# Substitutions in a minibinder against bacterial F165

Target, F165: MTGRQDIVVSDDQIQVVVNRQNSQRPQQLYRNLQRLGIRNVHFIPLLEHDRNGMLTEDSLCSADWGRFLNSVFDIWVREDIQRISVRLFG

Starting binder: NEEREILKENIERFMEAFEFIANDPKIPKKVRALAKKAKSAFKAMRKLLDENEEDEKVLRRAFRRMVSALREFIKNASEPLFEALLQ

Predicted complex (target, then binder):
Amino acid sequence: MTGRQDIVVSDDQIQVVVNRQNSQRPQQLYRNLQRLGIRNVHFIPLLEHDRNGMLTEDSLCSADWGRFLNSVFDIWVREDIQRISVRLFG
Amino acid sequence: NEEREILKENIERFMEAFEFIANDPKIPKKVRALAKKAKSAFKAMRKLLDENEEDEKVLRRAFRRMVSALREFIKNASEPLFEALLQ
Repeated sequence: MTGRQDIVVSDDQIQVVVNRQNSQRPQQLYRNLQRLGIRNVHFIPLLEHDRNGMLTEDSLCSADWGRFLNSVFDIWVREDIQRISVRLFG
Repeated sequence: NEEREILKENIERFMEAFEFIANDPKIPKKVRALAKKAKSAFKAMRKLLDENEEDEKVLRRAFRRMVSALREFIKNASEPLFEALLQ
């Protein structure tokens, strides 16, 4: 299976790069993080521009980002706000 | 007590983010106002935790306020904040 660039692991946190495709299944993505036992996660939206200044096909649009966040945070607040550290901004 | 420390960490991370958003003049006024409102709700919850508040009704009310403010921010501010970053 390819496409592992959307999850980056460091010493203290897991970085999840959210793109157009993985944003379409936010509940599945979040449940997978839970199954892996992730305790610290940073969701980073993918914003890439091509040489003409246009967003790439994989780049996240604002509506998809909003829907992704609504779905993920609805689960996180109910289940994991005391178990998983989350970073979005910064 | 691990759960409490994680909750405090989440509160602090979001308060820092809301502070940056609320004070960035490139971000629309409505988004900055929502960030300020959310920061206030998170600060109230953190204060109760810092004071070791034991009244479950008081804690639950502050927790619900904090969660409601976060959901309002995410629902109403996520798209315009993202659009401001594209500029």

None of these binders was made or assayed, so all structures and effects on binding are computed predictions.

## Ile74→Val and Leu81→Ala

Both substitutions shorten side chains in the binder's third helix. Ile74 rests against target Leu69, Asn70 and Phe73, while Leu81 meets target Phe89.

The variant scores far below the starting design, which remains the running best. The model cannot place it reliably on the target. Lost hydrophobic bulk is a plausible cause, though either substitution could be responsible.

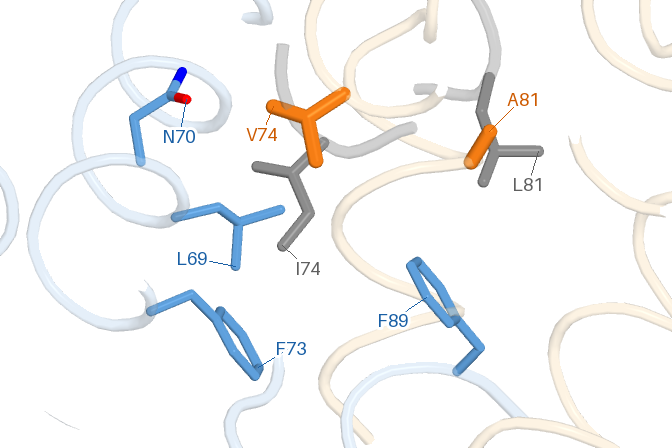
Ile74→Val and Leu81→Ala, overlaid on the earlier pose, with old side chains gray, new ones orange, and target Leu69, Asn70, Phe73 and Phe89 blue. Dashes in these pictures mark polar contacts in a single prediction; the text goes by what most predictions agree on, which may be fewer bonds.

## Ile6→Val and Lys75→Arg

Ile6, in the binder's first helix, lies against the target's Gln82–Arg83 loop. Lys75, in the third, only grazes target Asn70.

This pair is a predicted gain and becomes the running best. Val6 keeps the loop contacts and adds target Ile84, while Arg75 stays peripheral. The smaller valine may let the loop settle closer, but its contribution is not isolated.

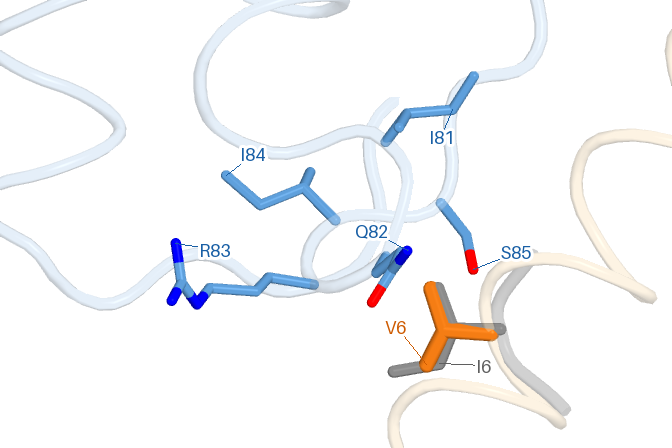
Ile6→Val beside target residues Ile81 through Ser85.

## Phe63→His and Phe73→Met

In the binder's third helix, Phe63 contacts target Ile81, and the binder's own Phe73 contacts target Phe89.

The score is essentially unchanged, so the running best stands. His63 only brushes Ile81, Met73 has no stable partner, and binder Glu9 settles against target Ser85. Neither phenylalanine contact appears essential.

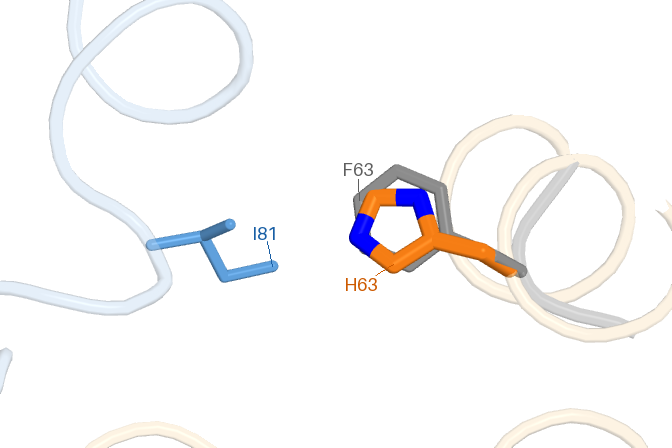
Phe63→His beside target Ile81.

## Met66→Leu

Binder Met66, also in the third helix, makes only glancing contact with target Ile81.

The variant scores level with the running best and is set aside. Leucine is equally marginal there, so exchanging these similarly sized hydrophobic residues probably changes little at the interface.

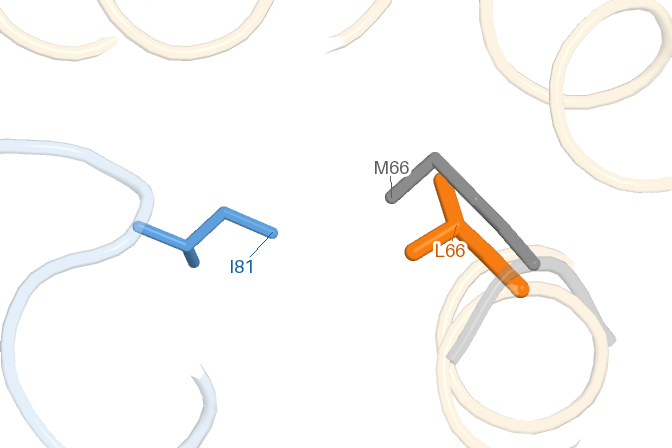
Met66→Leu beside target Ile81.

## Arg13→Tyr

From the binder's first helix, Arg13 forms a hydrogen bond with target Asn40.

By the model, the variant is more likely to bind, and it becomes the running best. Tyr13 lies along target Arg87 and hydrogen-bonds to the backbone of Leu88 and Phe89, while binder Phe82 loses contact with target Leu60. The benefit may come from engaging this strand and from removing a positive charge near Arg87.

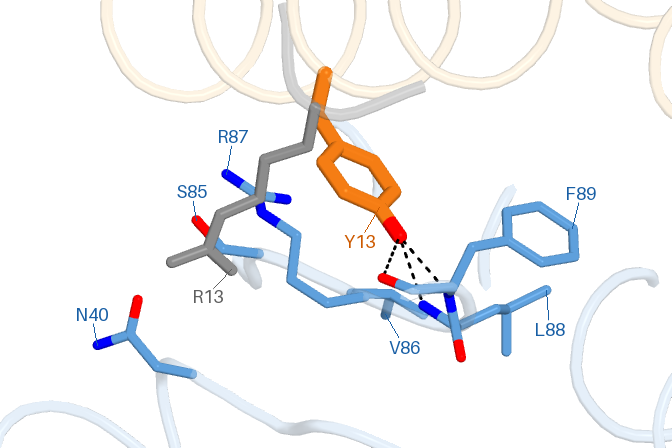
Arg13→Tyr with target Asn40 and Ser85 through Phe89.

## Ala17→Leu and Val67→Thr

Binder Ala17, in the first helix, touches target Phe89. Binder Val67, in the third, sits against target Val77.

The variant is superior by the score, and both substitutions enter the running best. Thr67, shaped much like valine, retains Val77, while Leu17 merely skims target Leu88. Target Phe89 gains contact with binder Leu86 but loses binder Ile21 and its backbone hydrogen bond with Tyr13. These mixed changes do not clearly explain the gain.

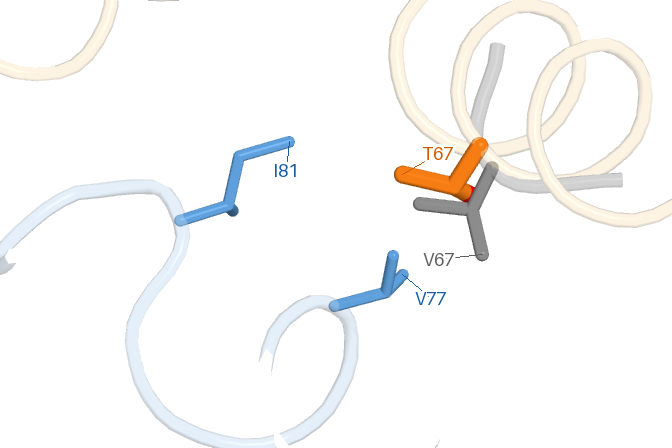
Val67→Thr beside target Val77 and Ile81.

## Asn10→Asp and Met66→Leu

Asn10, in the binder's first helix, rests on target Trp76 and hydrogen-bonds to the backbone of Ile81, Ile84 and Val86. Binder Met66 lies at the fringe of target Ile81.

A large predicted loss follows, with no dependable binding pose, and the running best is kept. Because Met66→Leu alone was neutral earlier, suspicion falls on position 10. Asparagine's amide both donates and accepts hydrogen bonds. Charged aspartate only accepts them, and would probably be poorly accommodated against backbone carbonyls.

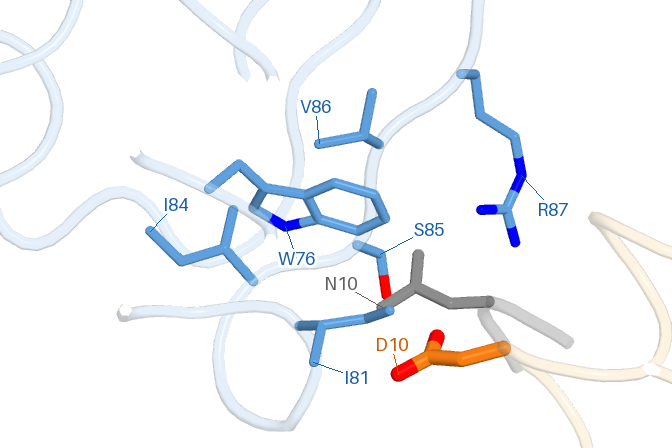
Asn10→Asp, overlaid on the earlier pose, with target Trp76, Ile81 and Ile84 through Arg87.

## Glu79→Ala

In the binder's third helix, Glu79 hydrogen-bonds to target Ser62 and lies against both it and Ala63.

The model finds no real difference, and the running best keeps its glutamate. Ala79 retains only a nonbonded contact with Ser62. The lost hydrogen bond seems to be worth little, perhaps because water competes for it.

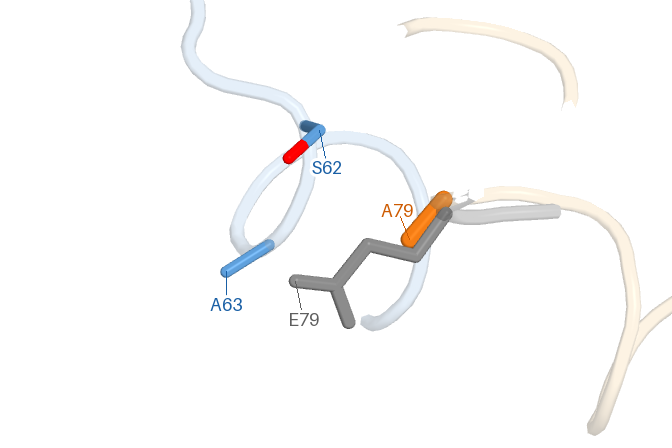
Glu79→Ala beside target Ser62 and Ala63.

## Glu2→Ala and Glu9→Gln

Two acidic residues in the binder's first helix lose their charge. Glu2 forms a salt bridge with target Arg39, and Glu9 a hydrogen bond with target Ser85.

This variant scores about the same as the running best and is not adopted. Ala2 gives up the salt bridge and only brushes target Gln82, while Gln9 preserves the bond to Ser85. Neither charge seems necessary.

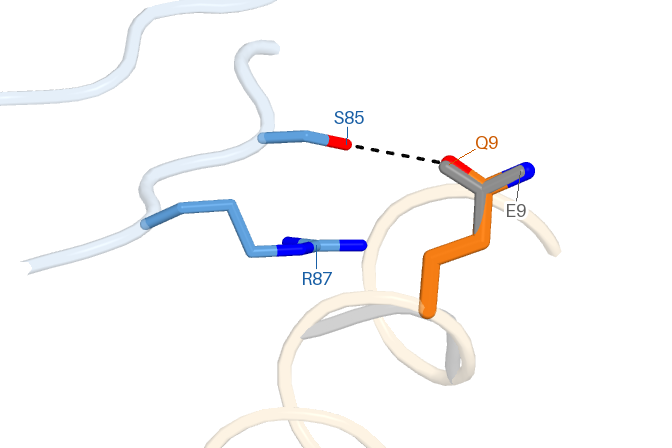
Glu9→Gln beside target Ser85 and Arg87.

## Tyr13→Gln

Binder Tyr13 currently lies along target Arg87 and hydrogen-bonds to the backbone of Leu88.

By the model, the variant is about as likely to bind, so tyrosine stays. Gln13 also contacts Arg87, but bonds to target Ser85 and the Val86 backbone, and binder Phe14 gains contact with Val86. What matters here appears to be an uncharged side chain that can hydrogen-bond to the strand, aromatic or not.

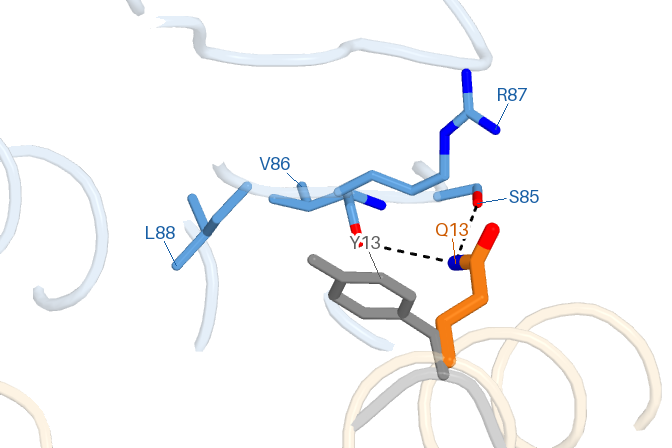
Tyr13→Gln along target Ser85 through Leu88.

## Val6→Gln and Gln87→Met

Binder Val6 nestles against target Gln82, Arg83 and Ile84. Gln87, the binder's last residue, makes slight contact with target Leu55.

There is no appreciable predicted gain or loss, and the running best holds. Gln6 trades Ile84 for a hydrogen bond to target Ser85, which may compensate. Met87 only skims target Leu47 and Leu55.

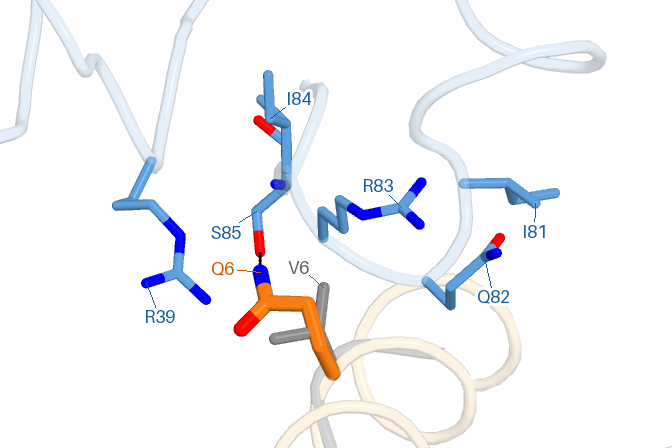
Val6→Gln with target Arg39 and Ile81 through Ser85.

## Glu3→Met and Leu17→Ala

In the binder's first helix, Glu3 touches target Gln82 and forms a salt bridge with Arg83. Binder Leu17, which lightly contacts target Leu88, returns to alanine.

The result is inferior by the score and is discarded. Met3 keeps Gln82 but cannot form the salt bridge. Target Phe89 regains Ala17 and the Tyr13 hydrogen bond, while losing binder Leu86. This fits a benefit from Leu17, although the missing salt bridge could also account for the loss.

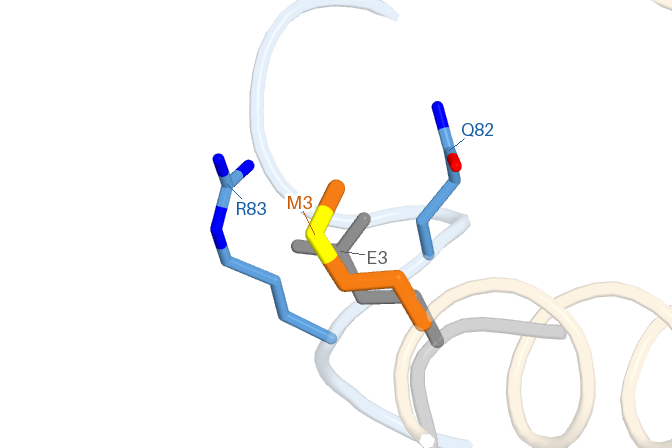
Glu3→Met beside target Gln82 and Arg83.

## Phe63→Thr and Phe82→Trp

Both sites are in the binder's third helix. Phe63 touches target Ile81, while Phe82 occupies a pocket formed by target Pro45, Leu47, Leu60, Cys61, Ser62 and Trp65.

The variant scores below the running best and is dropped. Thr63 has no lasting target contact, and Trp82 loses Leu60 and Cys61, although the backbone of binder Arg75 gains a hydrogen bond to target Asn70. Since histidine was tolerated at position 63, a poor fit of the larger tryptophan ring is the likelier, though unproven, cause.

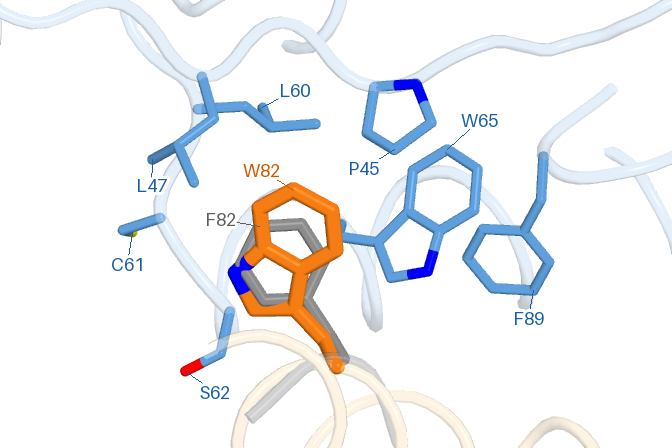
Phe82→Trp among target Pro45, Leu47, Leu60, Cys61, Ser62, Trp65 and Phe89.

## Arg75→Ser and Leu86→Tyr

Binder Arg75 is only loosely in touch with target Asn70. Leu86, at the end of the binder's third helix, contacts target Leu47 and Phe89.

The score hardly moves, leaving the running best in place. Ser75 remains peripheral, and Tyr86 extends to target Pro45 while keeping both earlier partners. Binder Arg71 and Leu85 also pick up target Val77 and Phe89, respectively. Position 86 evidently has room for a ring, but additional contacts need not raise the score.

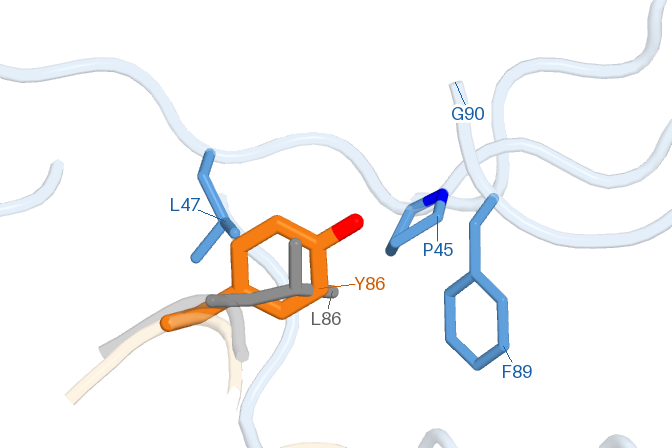
Leu86→Tyr with target Pro45, Leu47, Phe89 and Gly90.

## Asn10→Pro and Glu79→Val

Binder Asn10 lies against target Trp76 and bonds to the backbone of Ile81, Ile84 and Val86. Binder Glu79 contacts target Ser62 and Ala63.

By the model, this variant is far less likely to bind, and it is rejected. Pro10 touches Trp76 but forms none of those hydrogen bonds, and Val79 keeps only Ser62. Binder Glu2 and Glu3 lose their salt bridges, though Glu9 gains one with target Arg87. As position 79 tolerated alanine, proline is the probable cause: it lacks the side-chain amide and tends to distort helices.

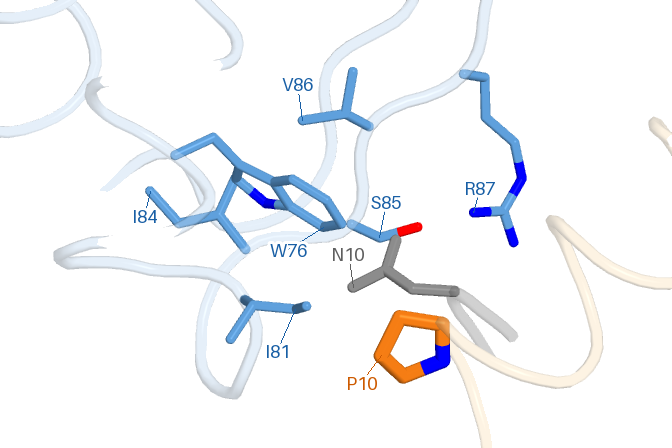
Asn10→Pro with target Trp76, Ile81 and Ile84 through Arg87.

## Glu9→Arg

This substitution reverses the charge of binder Glu9, the first-helix residue that hydrogen-bonds to target Ser85.

The variant and the running best score alike, so glutamate is retained. Arg9 also bonds to Ser85. With glutamate, glutamine and arginine all accepted, a long polar side chain seems sufficient, whatever its charge.

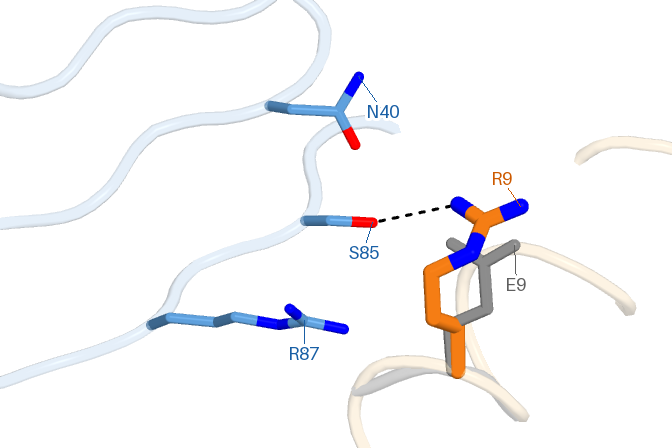
Glu9→Arg with target Asn40, Ser85 and Arg87.

## Ile74→Arg and Leu81→Phe

Binder Ile74 covers target Leu69, Asn70 and Phe73, and binder Leu81 adjoins target Phe89. Both third-helix side chains are enlarged.

The predicted loss is large, and the running best is unchanged. Arg74 forms a salt bridge with target Asp74 but loses Leu69, while Phe81 still meets Phe89. In the binder's first helix, Glu2, Val6 and Glu9 lose target Arg39, Ile84 and Ser85, respectively. A charge on this hydrophobic patch may unsettle the whole interface, but the bulkier Phe81 could contribute too.

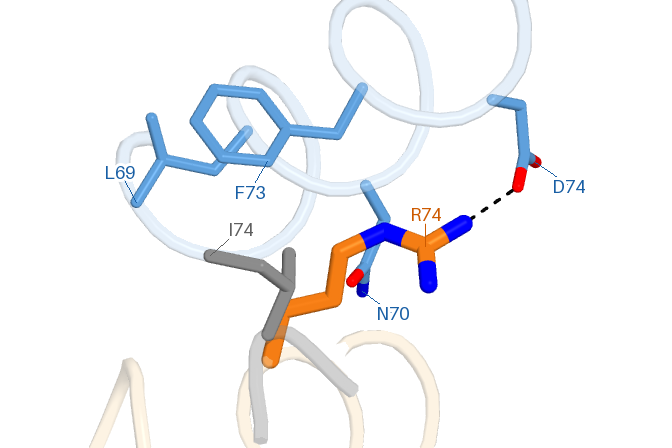
Ile74→Arg with target Leu69, Asn70, Phe73 and Asp74.

## Asn10→Phe and Phe82→Thr

Binder Asn10 hydrogen-bonds to the target backbone beside Trp76, and binder Phe82 fills the pocket around target Pro45 and Trp65.

The variant is far inferior by the score, lacks a reliable pose and is not kept. Phenylalanine cannot supply the amide's hydrogen bonds, and threonine is probably too small for the pocket. Their separate effects cannot be resolved.

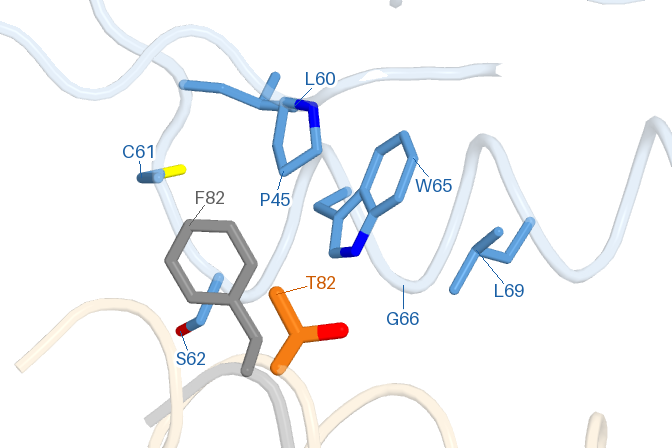
Phe82→Thr with target Pro45, Leu60, Cys61, Ser62, Trp65, Gly66 and Leu69.

## The final design

The best design overall carries Ile6→Val, Arg13→Tyr, Ala17→Leu, Val67→Thr and Lys75→Arg. It scores far above the starting binder, and its interface is predicted with confidence.

Final binder: NEEREVLKENIEYFMELFEFIANDPKIPKKVRALAKKAKSAFKAMRKLLDENEEDEKVLRRAFRRMTSALREFIRNASEPLFEALLQ

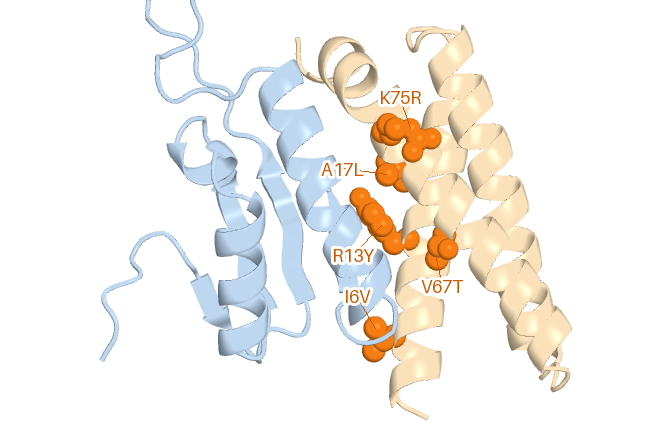
The final complex, with the target pale blue, the binder pale orange, and side chains that differ from the start as orange spheres.

## What the predictions favor against F165

In the binder's first helix, the predictions favor asparagine at position 10, bonded to the backbone of target Ile81, Ile84 and Val86. Position 13 is best served by an uncharged hydrogen-bonding residue, tyrosine or glutamine, along the strand at target Arg87. Glu3 and Leu17 are worth retaining, although their effects are not isolated.

In the third helix, they favor closely fitted hydrophobic side chains: Ile74 against target Leu69 and Phe73, Leu81 against target Phe89, and Phe82 in the pocket at target Pro45 and Trp65. Binder positions 2, 6, 9, 66, 75, 79, 86 and 87 allow more freedom.

Replacing Asn10, resizing Phe82, and shrinking or enlarging the Ile74 and Leu81 pair are best avoided. Every such variant brings a predicted loss, though each involves paired substitutions, and a new salt bridge does not make up for it.